Interviewer: The target is a DUF1851 domain-containing protein from Schumannella, possibly just one domain of it: MPQIPDFVPAAPVPAATIERYRGRIPDPVLAVWQSQGFGDGVGGWLKVIDPDLTIERLGDALPAPGLIPLFATALADIVVWDEARQKSRVLLYRYGRVDPFATNFDLAIGDLSDPEALAEDWLWEPFPAVVARLGRPAYADAFMYVPLLALGGPESPDHLDTGDLLTHVQLITQLAGPLQYV

The starting design is a 72-residue minibinder: SEEEREFYEAYRELKRLRKEYLDHVRNGDYEEARRVYEEILAKLKEYKAQFNKAFAKILDQLFDEYSDFMIF

Computed backbone of the complex, before any changes:
């Protein structure tokens, strides 16, 4: 089972949470919960997040009911598992869109060691520059464009700044409207 | 192994074509989207014949991942 590289744990996943989601989320993600916990890896790019807390905090900022948030990126993207469809999506709040994501999470987690996959699949392109300038974000933080891209801000890593990830997602949703879920 | 490396390259290629397809659809470039979609189908058929059953299943999963985004 692949593991997330360069992992810094934030908290163990409670046994009750593991049992609540067993059989409901992809097995490789459950294995990450059991072996690595909640935390971040890939130099701070990828976060393993608490789905219950994220659902509670985001409310209507999640674009459909029944989505289980599993990961976030340092640019406040959120990977959700769509239980009804048995597929994942990435919620790209910075771009105001929803993309398809992986069904095979052994491969998706394994891809985190491949620079081409990070560039092509994860849209991480501004991350190396901003993390070199600002340092690895804290687990609850992400980099966010100031001003927002949706409000006409330039798409440059020089315009990224640190803030609370979940608060930022709420703010984008309030200012730009909800994502159109597919 | 060499087969595993060849499979990973094929898997990456299909993901790049998927991204190209979705970009064309979003830009309203439907002729180009159709061309890429047909290329995806042809490559999928080619690679499923080339690789073992387990790899072929992963390629089918990859295609199904964006089935809700298809317009053809």

Where do they meet?

Designer: The binder's first helix faces an acidic helical patch on the target: Asp111, Glu120 and Asp121. Its third helix meets the target's basic Arg85, Lys87 and Arg89 and a surface around Pro100. All structures and outcomes here are computed rather than measured.

Interviewer: The first variant puts methionine in place of the binder's Arg18, which grazes the target's Pro100 and Phe101, and glutamate in place of Gln61, which grazes Asn104. How would you characterise it?

Designer: Predicted binding improves, so it becomes the parent, the design we build on. Met18 makes no lasting contact, and Glu61 still just brushes Asn104. Binder Lys19 settles against Asp121, while Lys15 loses its salt bridge to Asp111. These contacts don't clearly explain the gain.

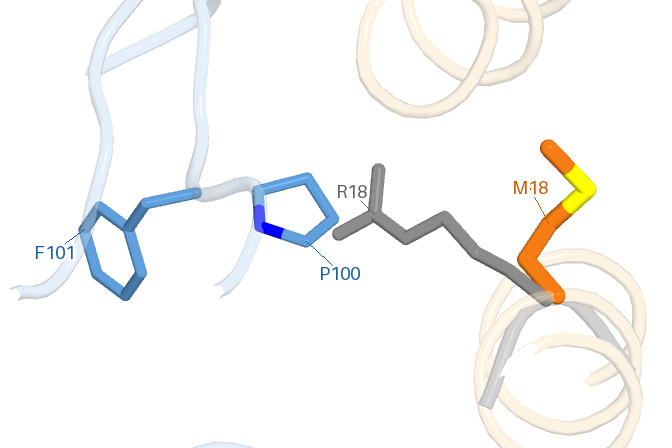
Methionine replacing Arg18 near target Pro100 and Phe101, with the old side chain gray, the new orange and target residues blue. Dashes in these pictures mark polar contacts in a single prediction; some don't hold up in repeat predictions, and the text doesn't count them.

Interviewer: Next, asparagine replaces Lys15, histidine Arg16, and phenylalanine Glu65. Lys15 pairs with the target's Asp121, Arg16 with Glu116 and Glu120, and Glu65 hydrogen-bonds to Thr103. Is binding left intact?

Designer: No, it is predicted to be badly impaired, and no reliable complex emerges. Removing positive charges opposite the acidic patch could be responsible, as could burying a ring where a polar group sat.

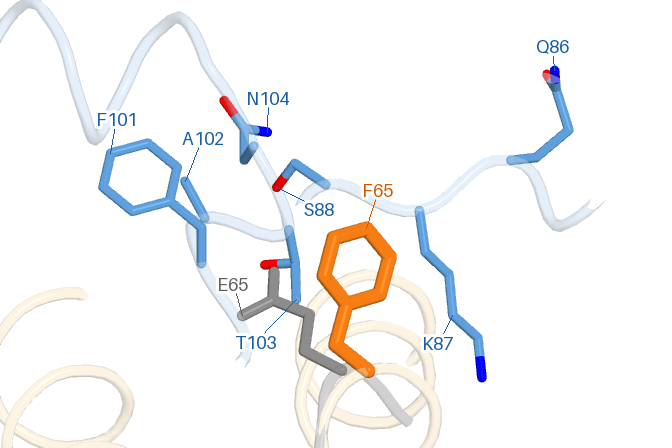
Phenylalanine replacing Glu65, with target residues including Lys87, Ala102 and Thr103.

Interviewer: Take glutamate in place of Arg16, aspartate in place of the peripheral Glu61, and methionine in place of Phe69, which rests against the target's Arg89, Val98, Asp99, Pro100 and Val182. Would that be preferred?

Designer: No, the parent is predicted to bind far better. Glu16 faces the like charges of Glu116 and Glu120, Asp61 skims Thr103, and Met69 reaches only Pro100 and Val182. Repulsion and thinner packing probably both contribute.

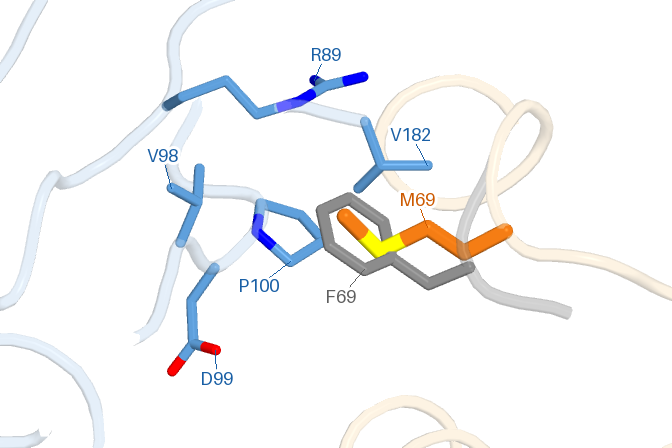
Methionine replacing Phe69, with target Arg89, Val98, Asp99, Pro100 and Val182.

Interviewer: Now methionine replaces Lys15, tryptophan Glu65, and valine Asp68, which forms salt bridges with the target's Arg85, Lys87 and Arg89. True or false: this costs binding.

Designer: True, the predicted loss is large, with no dependable placement. Hydrophobic side chains cannot replace the charge pairing on either helix, which may be why.

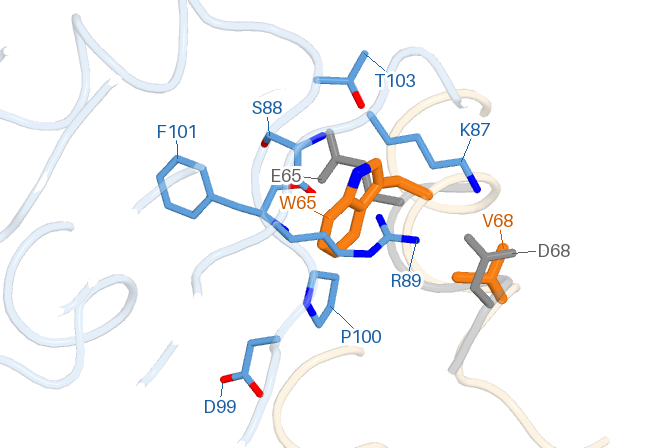
Tryptophan 65 and valine 68, overlaid on the parent's pose near target Lys87, Arg89 and Thr103.

Interviewer: Consider histidine in place of Tyr8, which hydrogen-bonds to the target's Asp111 and Asp114, glutamine in place of Glu65, beside Ala102 and Thr103, and tyrosine in place of Phe69, over Pro100. Stronger or weaker?

Designer: Stronger, by prediction, and all three mutations pass into the new parent. His8 keeps the bond to Asp111. Gln65 lies against Lys87 and Thr103, hydrogen-bonds to Ser88's backbone, and bonds to Arg89 through its own backbone. Tyr69 keeps much of the ring packing and adds a hydrogen bond to Val98's backbone. The new bonds plausibly anchor the third helix, though no single mutation can take the credit.

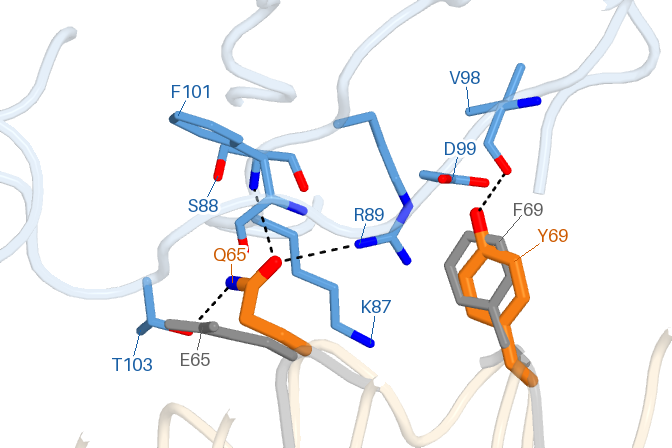
Glutamine 65 and tyrosine 69, with target residues including Lys87, Ser88, Arg89 and Val98.

Interviewer: What happens with glutamate in place of Arg12, serine in place of Tyr66, and glutamate in place of Asp68? Arg12 bridges to the target's Asp111, Glu120 and Asp121, Tyr66 leans on Pro100, and Asp68 meets the basic cluster.

Designer: Predicted binding is severely impaired, and the binder finds no convincing position. Reversing a charge amid acidic residues is the obvious suspect, though serine also gives up a ring.

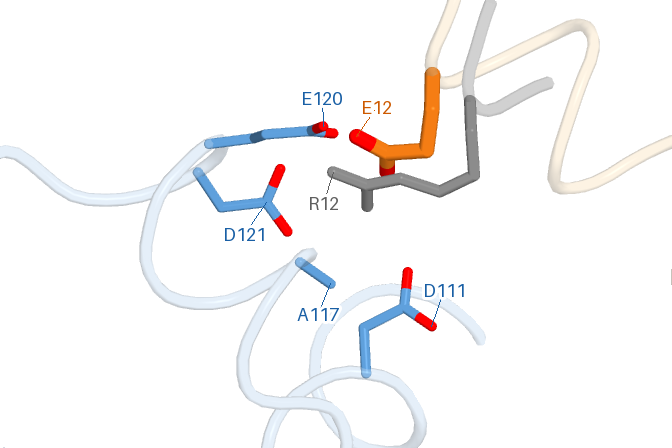
Glutamate replacing Arg12, overlaid on the parent's pose near target Asp111, Glu120 and Asp121.

Interviewer: Does binding survive leucine in place of Gln65 and phenylalanine in place of Tyr69, both bonded to target backbone, plus glutamine in place of the terminal Phe72, which has no stable contact?

Designer: It is predicted to suffer greatly. The binder shifts: Leu65 moves onto Pro100 and Val182, Phe69 only grazes the target, and Gln72 stays unengaged. Binder Lys15 and Arg16 lose their salt bridges, and Glu9 approaches the like-charged Asp111. Neither leucine nor phenylalanine has a hydrogen-bonding side chain, which may free the helix to slide.

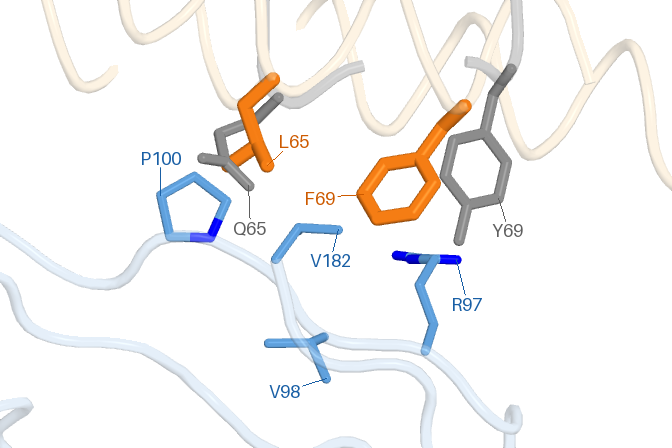
Leucine 65 and phenylalanine 69 near target Val98, Pro100 and Val182, with the parent overlaid on the new pose.

Interviewer: Suppose phenylalanine again replaces Tyr69 and glutamine Phe72, while aspartate replaces Glu31, a second-helix residue with no lasting target contact. Which is preferred?

Designer: The parent, by a wide predicted margin. A similar shift leaves Phe69 against Arg97 and Val98, without the hydrogen bond. Asp31 and Gln72 stay unengaged, so the missing hydroxyl is one candidate cause.

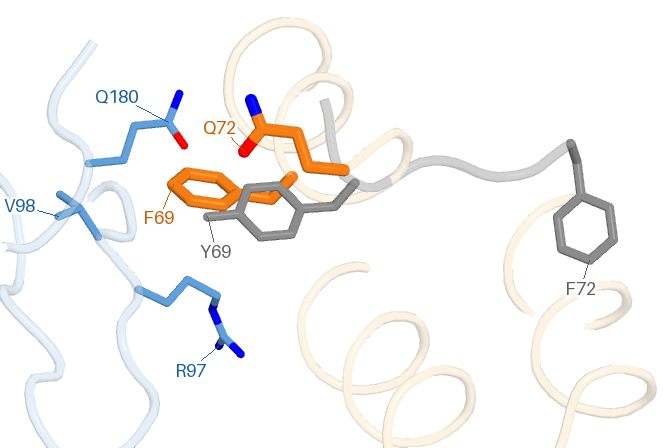
Phenylalanine 69 and glutamine 72 with target Arg97, Val98 and Gln180, the parent overlaid on the new pose.

Interviewer: Leucine replaces Arg12 in the acidic patch, and alanine replaces Asp64, which holds the target's Lys87 by a salt bridge and a backbone hydrogen bond. Is it true that binding is lost?

Designer: Yes, much of it, in the prediction. Leu12 merely brushes Asp111, Ala64 keeps only the backbone bond, and Arg16 loses its bridge to Glu120. Even without a charge reversal, giving up these ion pairs appears costly.

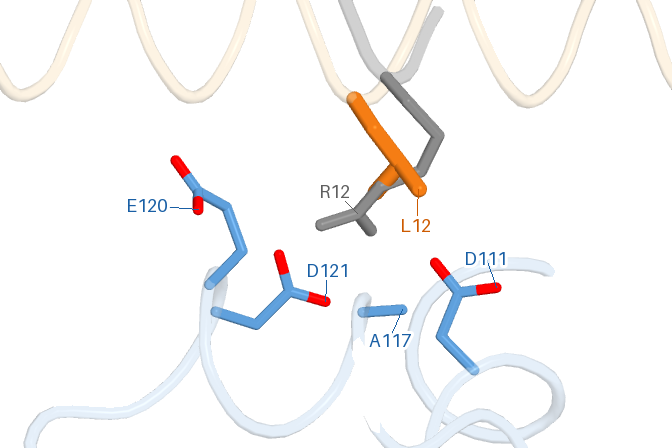
Leucine replacing Arg12, with target Asp111, Ala117, Glu120 and Asp121.

Interviewer: Stronger or weaker with tryptophan in place of Tyr11, which rests on the target's Leu107, aspartate in place of Arg16, paired with Glu120, and histidine in place of Tyr69?

Designer: Far weaker, as modelled. Trp11 keeps Leu107 and adds Ala102, but Asp16 sits near Glu120 and Asp121, and His69 retains only Pro100. Repulsion and reduced packing likely outweigh the added contact.

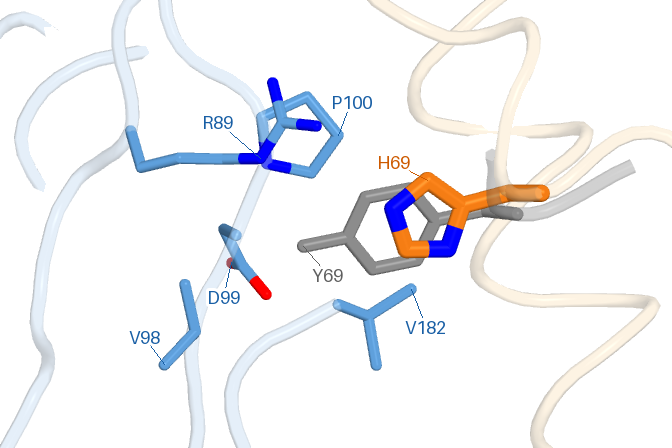
Histidine replacing Tyr69, with target residues including Val98, Pro100 and Val182.

Interviewer: How does the binder fare with leucine in place of Gln65, the partner of the target's Ser88, and glutamine in place of the unengaged Phe72?

Designer: Predicted binding drops sharply. The binder slides, with Leu65 against Arg89, Asp99, Pro100 and Val182, and the Lys15 and Arg16 bridges break. Keeping Tyr69 is evidently not enough to hold the pose.

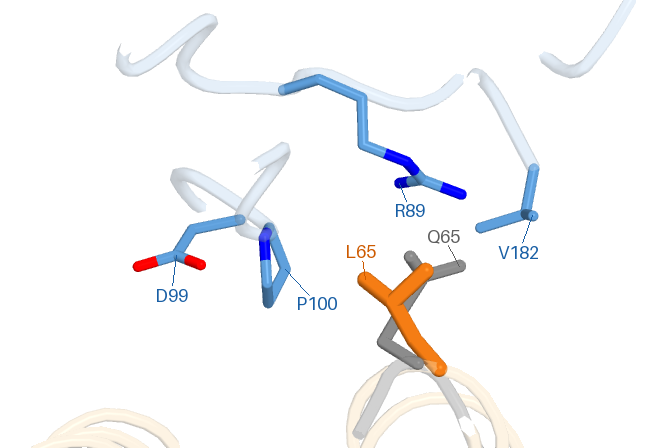
Leucine replacing Gln65 near target Arg89, Pro100 and Val182, with the parent overlaid on the new pose.

Interviewer: Asparagine replaces Arg12 among the acids, tryptophan replaces Tyr66 on the target's Pro100, and phenylalanine replaces Tyr69. Does binding hold?

Designer: No, it is computed to fall steeply. Trp66 still meets Pro100, and Phe69 packs broadly, though without the Val98 bond. Asn12 has no stable partner and Arg16 leaves Glu120, so lost charge pairing is a likely contributor.

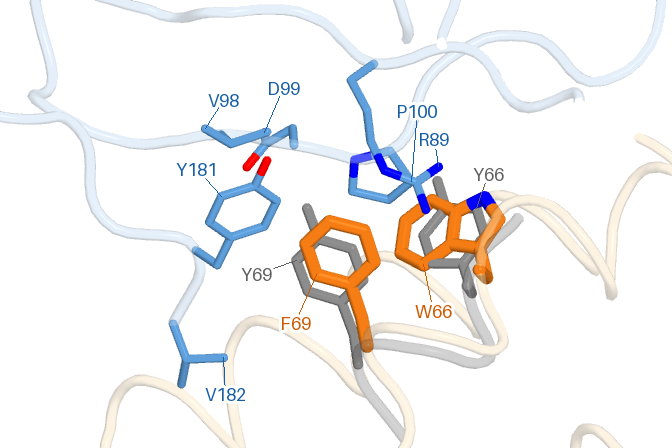
Tryptophan 66 and phenylalanine 69, with target residues including Val98, Pro100 and Tyr181.

Interviewer: Would just phenylalanine in place of Tyr69, bonded to the target's Val98, and glutamine in place of Phe72 be preferred over the parent?

Designer: No, the parent's predicted binding is much better. The binder shifts and Phe69 touches only Arg97, so the earlier aspartate at 31 isn't needed for this decline. Phenylalanine served at 69 in earlier parents, so its effect may depend on its neighbours or on the mutation at 72.

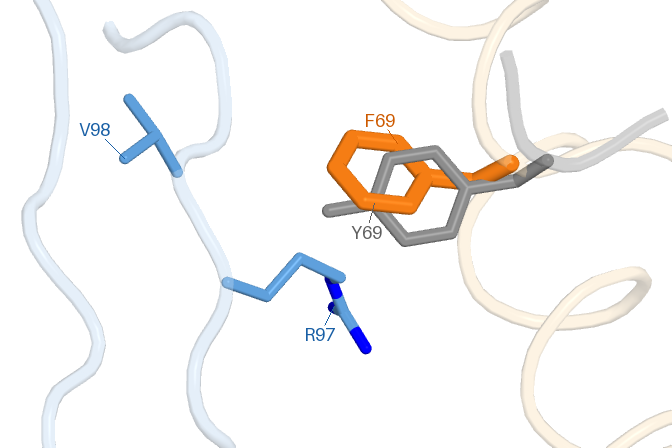
Phenylalanine replacing Tyr69 near target Arg97 and Val98, with the parent overlaid on the new pose.

Interviewer: Arginine replaces Phe7, which skims the target's Leu107, aspartate replaces Glu61, which skims Thr103, and alanine replaces Tyr66 on Pro100. True or false: binding pays a price.

Designer: True, a heavy predicted one. The binder moves, and although Asp61 pairs with Lys87, neither Arg7 nor Ala66 holds a contact. Binder Leu22 also leaves Pro100, suggesting that packing around this proline helps set the pose.

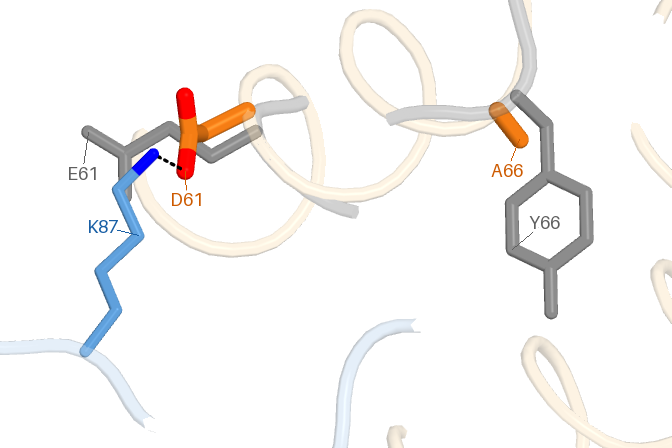
Aspartate 61 and alanine 66 with target Lys87, the parent overlaid on the new pose.

Interviewer: Put leucine in place of Gln65 and phenylalanine in place of Tyr69, the residues bonded to the target's Ser88 and Val98, leaving Phe72 alone. Stronger or weaker?

Designer: Much weaker, the prediction says. The binder slides again, Leu65 lies against Arg89 and Pro100, and Phe69 disengages. This pair is enough without changing 72, which supports a role for the backbone-directed hydrogen bonds.

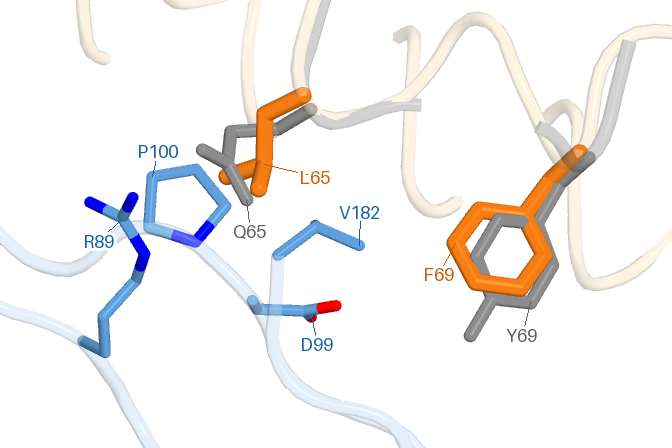
Leucine 65 and phenylalanine 69 near target Arg89 and Pro100, with the parent overlaid on the new pose.

Interviewer: Characterise aspartate in place of Glu61, with glutamine in place of both Asp64, paired with the target's Lys87, and Asp68, paired with the whole basic cluster.

Designer: Predicted binding is about unchanged, and the parent stays. The binder shifts and loses the Lys15 and Arg16 bridges. Gln64 disengages and Gln68 grazes Gln180 and Val182, while Asp61 picks up Lys87, perhaps compensating. So the shift alone cannot explain the earlier losses.

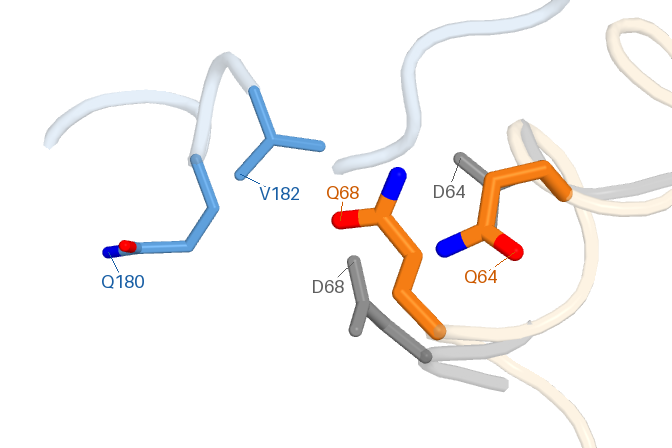
Glutamines 64 and 68 with target Gln180 and Val182, the parent overlaid on the new pose.

Interviewer: Lysine replaces His8, which hydrogen-bonds to the target's Asp111, while glutamate returns in place of Gln65 and phenylalanine in place of Tyr69. Is binding preserved?

Designer: No, it is predicted to be greatly impaired. Lys8 finds no steady partner, and Arg12 loses Asp111. Glu65 goes back to Ala102 and Thr103, and Phe69 packs without bonding to Val98. The lost hydrogen bonds probably matter, and extra positive charge doesn't automatically help.

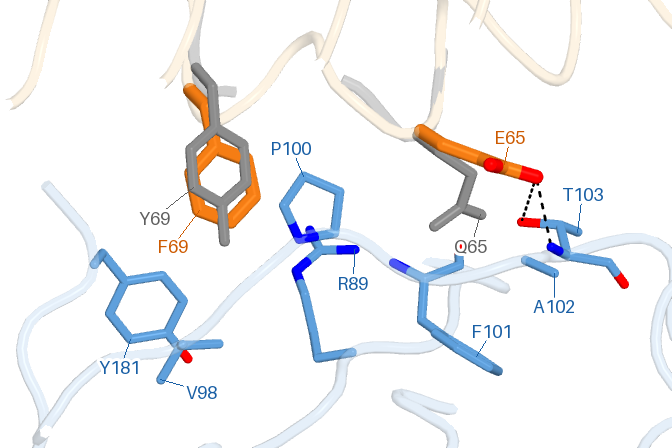
Glutamate 65 and phenylalanine 69, with target residues including Arg89, Pro100 and Thr103.

Interviewer: Which design comes out best overall?

Designer: The one carrying His8, Met18, Glu61, Gln65 and Tyr69. It is predicted to bind far better than the start, with a confidently modelled interface: SEEEREFHEAYRELKRLMKEYLDHVRNGDYEEARRVYEEILAKLKEYKAQFNKAFAKILDELFDQYSDYMIF

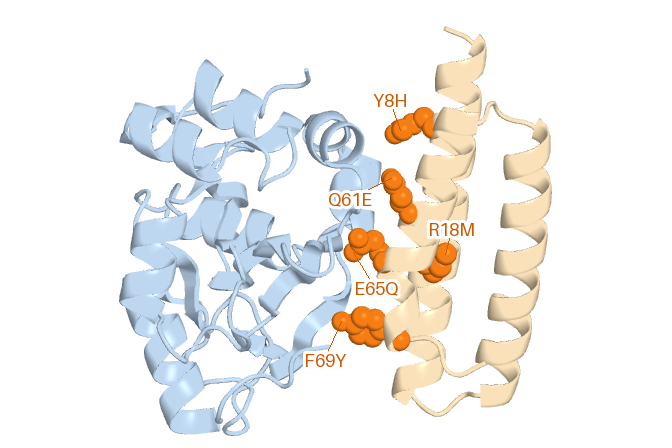
The final complex, with the target pale blue, the binder pale orange and side chains that differ from the start as orange spheres.

Interviewer: So what does this target want from a binder?

Designer: The mutations came in groups, so individual roles are inferred. On the first helix, the predictions favor positive side chains at 12, 15 and 16 facing the target's acids, a hydrogen-bonding residue at 8 for Asp111, and Tyr11 against Leu107. Around the target's Pro100, they favor the packing of Leu22 and Tyr66, with Arg26 reaching Asp99.

On the third helix, they favor glutamine at 65 and tyrosine at 69, both bonding to target backbone. Aspartates at 64 and 68 suit the basic cluster, though they seem replaceable in a shifted pose with aspartate at 61. The predictions argue against acidic or neutral replacements at 12 and 16, hydrophobic residues at 65, small ones at 66, and giving up Tyr69's hydroxyl.